Client: One tyrosine stands out in this site, sitting on a strand while the other site residues lie in helices. The target is a methyltransferase domain protein from Bacteriovorax sp. DB6_IX, and the binder is a nanobody, numbered sequentially along its chain.

Target: MDQRFDIFVDSHLLHCLGSLKSVQEYLLKLKSVARPGARIIIETMVISKGLLKSDSMCRDDGYIIKDLLGVGRRIIFDGRFIENLVLKLGFRIDYLNFPVGAKFVLDGKRVESLESDPDVIQLILRIP

Starting nanobody: EVQLVESGGGLVQPGGSLRLSCAASGSDLIFLVEAWYRQAPGKGRELVAGIRYNGRTNYADSVKGRFTISRDNAKNTLYLQMNSLRPEDTAVYYCAFGFSGSFKPGDFDYWGQGTLVTVSS

Consultant: That is the target's Tyr63, flanked by hydrophobic Leu20 and Phe81 and acidic Asp60 and Asp61. Every structure and binding effect here comes from computation, with nothing measured.

Client: Starting in the binder's CDR1, what about phenylalanine in place of Leu29?

Consultant: Predicted binding is stronger. Leucine rests only against the target's Gln24, whereas the ring also reaches Glu25 and Leu28, probably burying more of that helix. This design becomes the baseline.

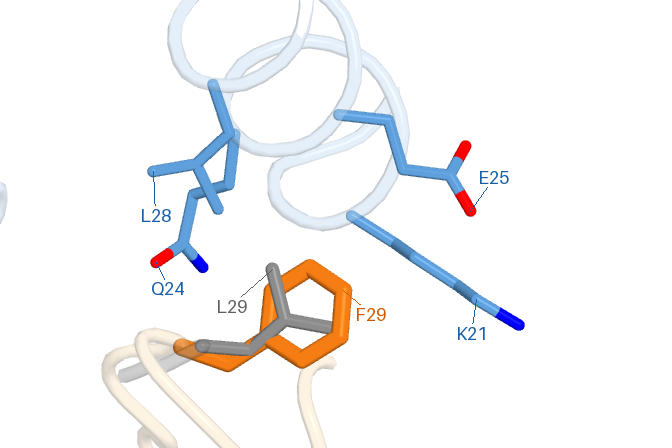
Phenylalanine in place of Leu29 near target Gln24, Glu25 and Leu28, with the old side chain gray, the new one orange and target residues blue. Here and below, any dashes link polar atoms that lie close in one sampled model; the discussion ignores those that don't recur across predictions.

Client: And isoleucine in place of Leu32, serine in place of Asn54 and isoleucine in place of Pro105?

Consultant: Computed binding goes up, so all three carry forward. Position 32 still nestles among the target's Leu20, Asp61, Tyr63 and Phe81, position 54 in CDR2 still grazes Asp60, and position 105 in CDR3 has no lasting contact. The binder's Ile30 newly meets Phe81, suggesting a snugger fit, but no single edit can take the credit.

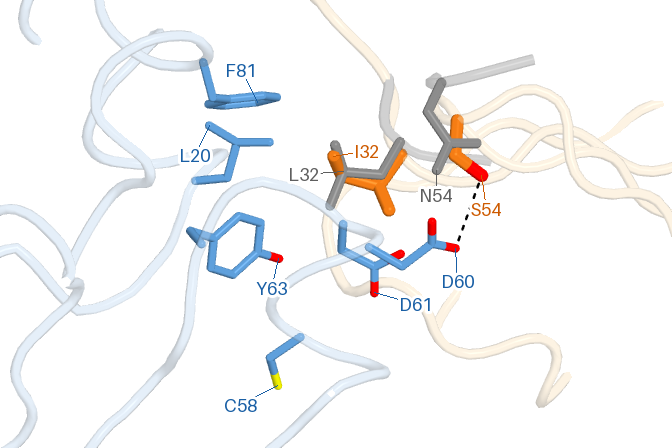
Isoleucine in place of Leu32 and serine in place of Asn54, with target Leu20, Asp60, Asp61, Tyr63 and Phe81.

Client: What of leucine in place of Phe29, histidine in place of Ile30 and glycine in place of Asp109?

Consultant: Predicted binding is far weaker, and no reliable pose emerges. Ile30 normally lies against the target's Phe81, Leu85 and Lys88, a largely greasy surface that may suit polar histidine poorly. The ring at 29 also goes, as does Asp109's faint touch on target Lys21, so the cause is uncertain.

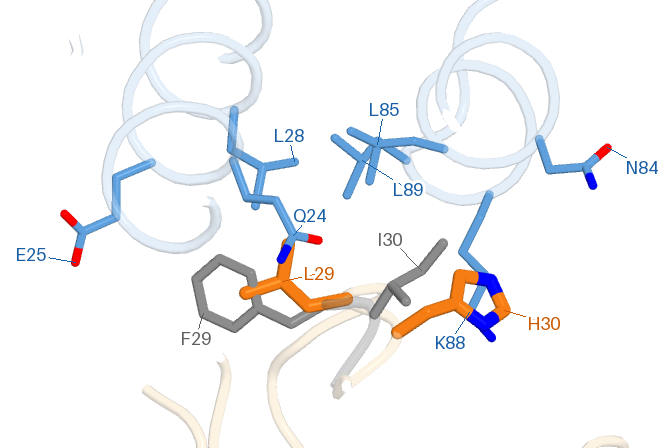
Histidine in place of Ile30 and leucine in place of Phe29, laid onto the baseline pose near target Gln24, Leu28, Leu85 and Lys88.

Client: How does aspartate in place of Phe99 fare?

Consultant: It is predicted to be strongly deleterious, leaving no dependable placement. This CDR3 phenylalanine covers the target's Leu20 and Lys21 while its backbone hydrogen-bonds to Tyr63. A short, charged group is presumably a poor cover for leucine, even with a lysine nearby.

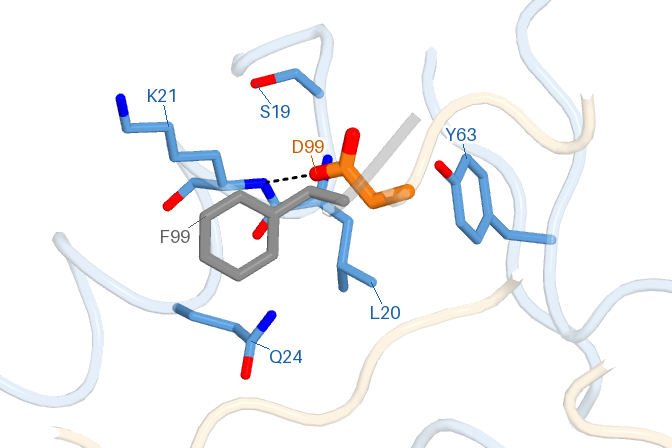
Aspartate in place of Phe99, with target Leu20, Lys21 and Tyr63.

Client: Suppose we take threonine in place of Tyr53, isoleucine in place of Phe99 and glutamate in place of Gly101?

Consultant: Computed binding goes down sharply, and the pose becomes uncertain. The binder loses the rings that meet target Phe81 and Leu20, and gains a negative charge near Asp61. Any of these could contribute.

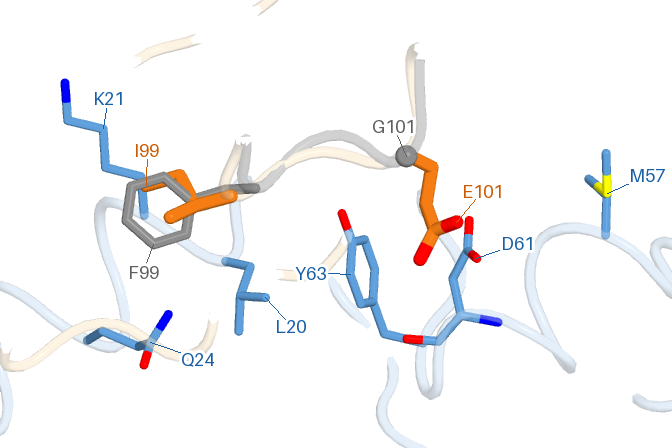
Isoleucine in place of Phe99 and glutamate in place of Gly101, laid onto the baseline pose near target Leu20, Lys21, Asp61 and Tyr63.

Client: What about alanine in place of both Gly98 and Phe108?

Consultant: Predicted binding is improved, and the pair joins the baseline. Neither CDR3 position holds a contact with the target before or after, so contacts don't explain it. An effect on loop shape is possible.

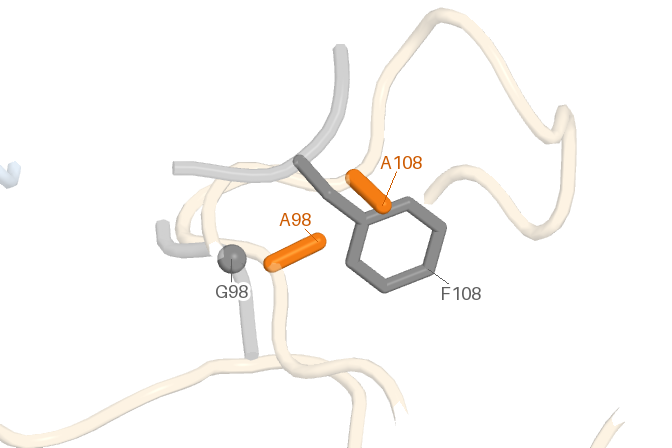
Alanine in place of Gly98 and Phe108, with no target residue close enough to draw.

Client: And serine in place of Phe29, with phenylalanine in place of Tyr53?

Consultant: Predicted binding is greatly reduced, without a trustworthy pose. Serine is probably too small to span the target's Gln24, Glu25 and Leu28. Position 53 keeps a ring for Phe81 but loses its hydroxyl, which may matter too.

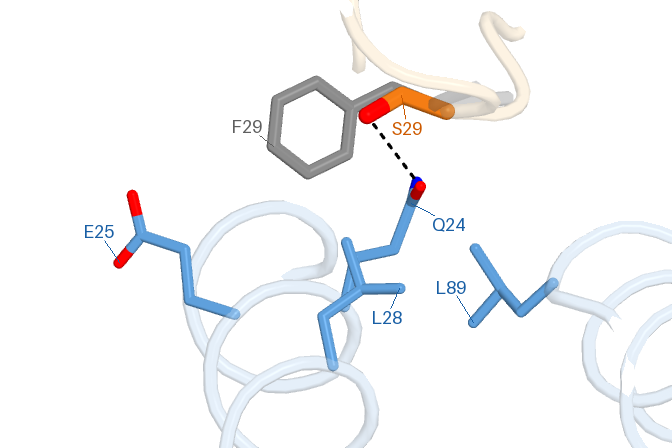
Serine in place of Phe29, with target Gln24, Glu25 and Leu28.

Client: How about leucine in place of Phe29, Ile32 and Ala108, plus proline in place of Ile105?

Consultant: Computed binding goes down. Leu29 retains only the target's Gln24, Leu32 keeps the same partners, and positions 105 and 108 remain without steady contact. The shrunken footprint at 29 is a plausible cause, though it isn't isolated.

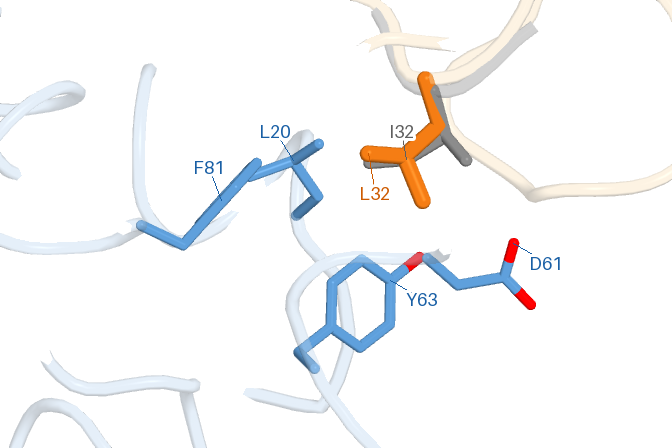
Leucine in place of Ile32, with target Leu20, Asp61, Tyr63 and Phe81.

Client: What does threonine in place of Ile32 do?

Consultant: Predicted binding is essentially unchanged, so the baseline stays. Threonine gives up the target's Leu20 and Phe81, keeps Asp61 and hydrogen-bonds to Tyr63. Elsewhere, the binder's Asp28 settles against Lys88, and Ser54 forms a backbone-to-backbone hydrogen bond with Asp60. These gains may offset the lost hydrophobic packing.

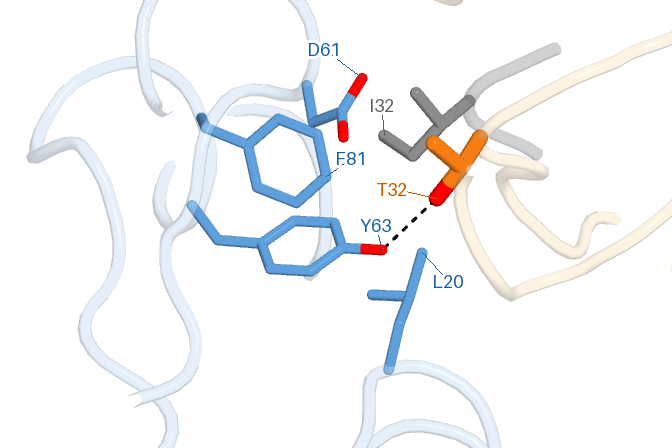
Threonine in place of Ile32, with target Leu20, Asp61, Tyr63 and Phe81.

Client: And tyrosine in place of Gly101?

Consultant: Predicted binding is weaker. Glycine only skims the target's Asp61, while tyrosine presses against it. Added contact need not help: the ring may shield that carboxylate from water, or the loop may need glycine's flexibility.

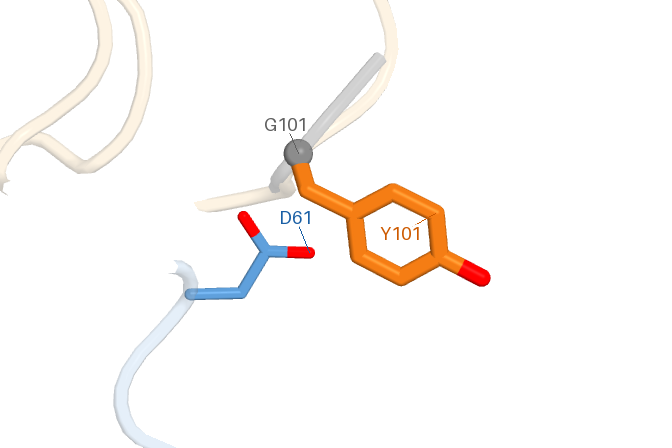
Tyrosine in place of Gly101, with target Asp61.

Client: What about threonine in place of the binder's Asp28, and aspartate in place of Lys104?

Consultant: The pair is predicted to be neutral and isn't kept. Position 28 brushes the target's Lys88 and Leu89 either way, trading a light touch on Gln24 for one on Leu28. Position 104 makes no stable contact. Such peripheral placement may explain why the charge changes are tolerated.

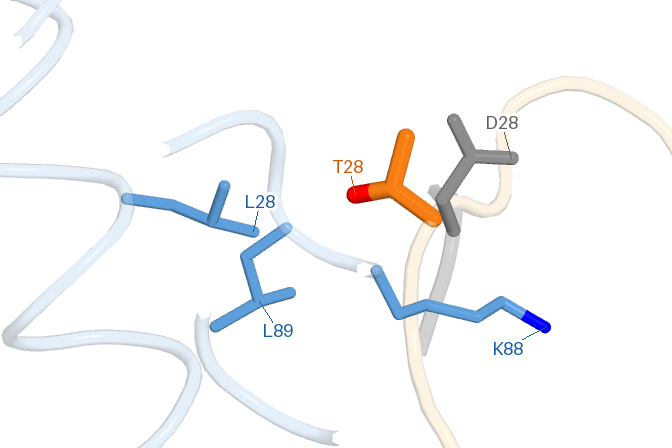
Threonine in place of binder Asp28, with target Leu28, Lys88 and Leu89.

Client: How does asparagine in place of Phe29 compare?

Consultant: It is predicted to be deleterious. Like leucine, asparagine reaches the target's Gln24 but misses Glu25 and Leu28. Since a hydrophobic and a polar residue both fall short, the ring's reach seems to be what counts.

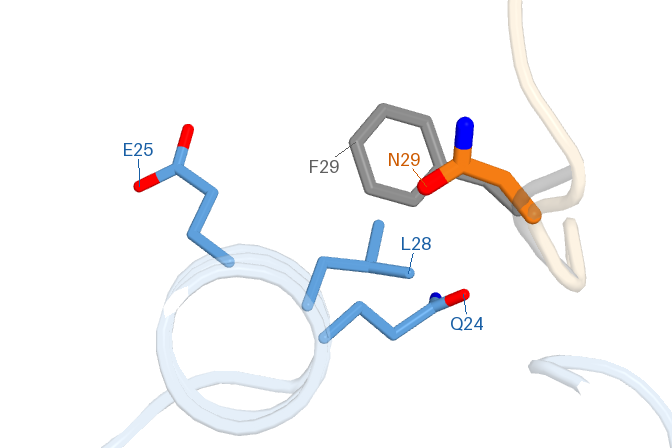
Asparagine in place of Phe29, with target Gln24, Glu25 and Leu28.

Client: And leucine in place of just Phe29 and Ile32?

Consultant: Predicted binding is reduced. Position 29 again lets go of the target's Glu25 and Leu28. Leu32 keeps isoleucine's partners, but the binder's Ile30 loses Phe81. That contact first appeared alongside Ile32, hinting that the side chain at 32 helps position its neighbour.

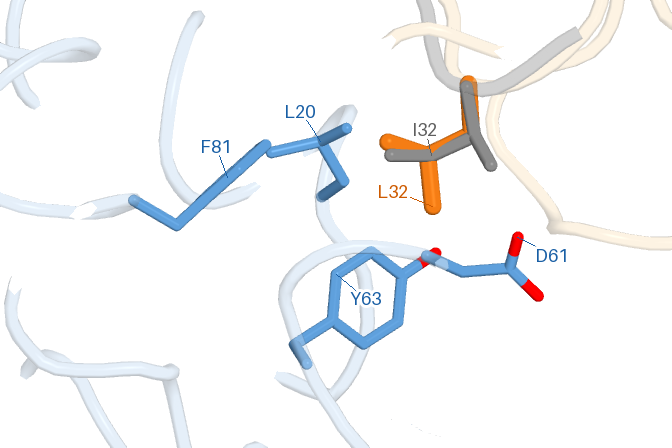
Leucine in place of Ile32, shown among target Leu20, Asp61, Tyr63 and Phe81.

Client: What of threonine in place of Asp28, valine in place of Ile30, tyrosine in place of Phe103 and aspartate in place of Lys104?

Consultant: Computed binding goes up, and all four enter the baseline. Val30 preserves the backbone hydrogen bond to the target's Gln24 and the packing against Phe81, Leu85 and Lys88. Thr28 stays marginal, and positions 103 and 104 have no persistent contact. The edits at 28 and 104 were neutral as a pair, which points toward Val30 or Tyr103, but the contacts don't show why.

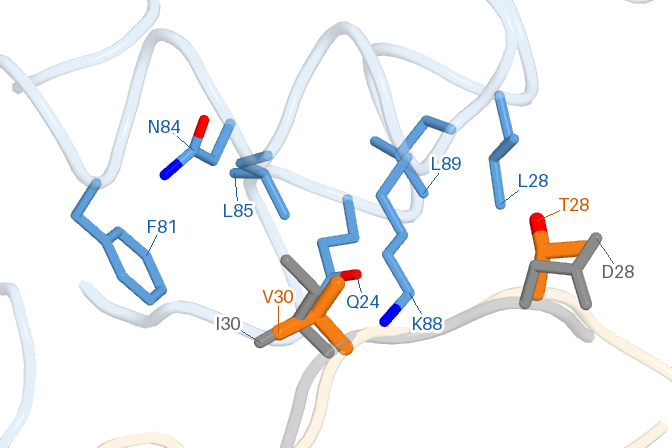
Valine in place of Ile30 and threonine in place of Asp28, with target Gln24, Phe81, Leu85, Lys88 and Leu89.

Client: And methionine in place of Ser27, histidine in place of Thr28, glutamate in place of Val30 and tyrosine in place of Phe99?

Consultant: Predicted binding is much weaker, with no convincing pose. Positions 27 and 28 had little or no contact to lose. Glutamate would put a charge against the target's Phe81 and Leu85, and tyrosine would add a hydroxyl near Leu20 and Lys21. Either could be costly, but their effects can't be separated.

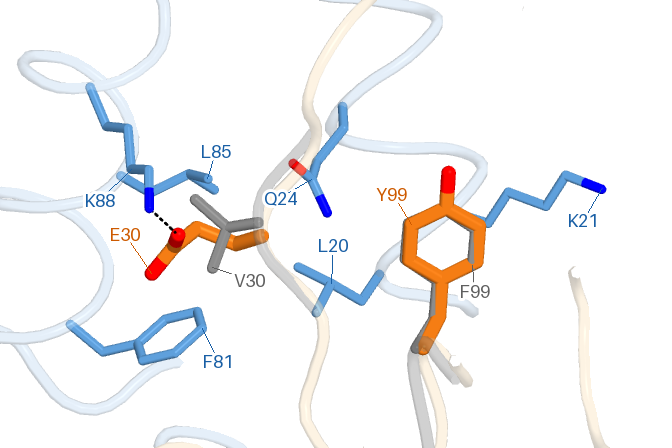
Glutamate in place of Val30 and tyrosine in place of Phe99, laid onto the baseline pose near target Leu20, Lys21, Phe81 and Leu85.

Client: Which design comes out best overall?

Consultant: The one carrying Thr28, Phe29, Val30, Ile32, Ser54, Ala98, Tyr103, Asp104, Ile105 and Ala108. Its predicted binding is far stronger than the starting nanobody's, though the modelled interface is only moderately confident.

Final sequence: EVQLVESGGGLVQPGGSLRLSCAASGSTFVFIVEAWYRQAPGKGRELVAGIRYSGRTNYADSVKGRFTISRDNAKNTLYLQMNSLRPEDTAVYYCAFAFSGSYDIGDADYWGQGTLVTVSS

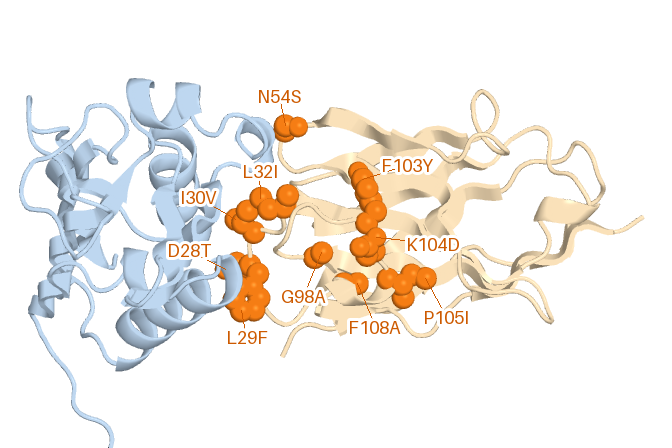
The final complex, with the target pale blue, the binder pale orange and side chains that differ from the start as orange spheres.

Client: So what does this target want from a binder?

Consultant: The predictions favor phenylalanine at binder position 29, across the target's Gln24, Glu25 and Leu28, and at 99, over Leu20 and Lys21. They favor a compact, branched hydrophobe at 30, against Phe81 and Leu85, and isoleucine or threonine at 32, beside Tyr63. Backbone hydrogen bonds join position 30 to Gln24 and position 99 to Tyr63.

In CDR2, Tyr53 rests on the target's Phe81, while Arg52 and Arg56 form salt bridges with Asp61 and Asp60 respectively, although neither arginine is varied here. The predictions argue against smaller side chains at 29, aspartate at 99 and a bulky ring at 101. Less certainly, since those edits come with others, they discourage polar or charged residues at 30 and replacing Tyr53.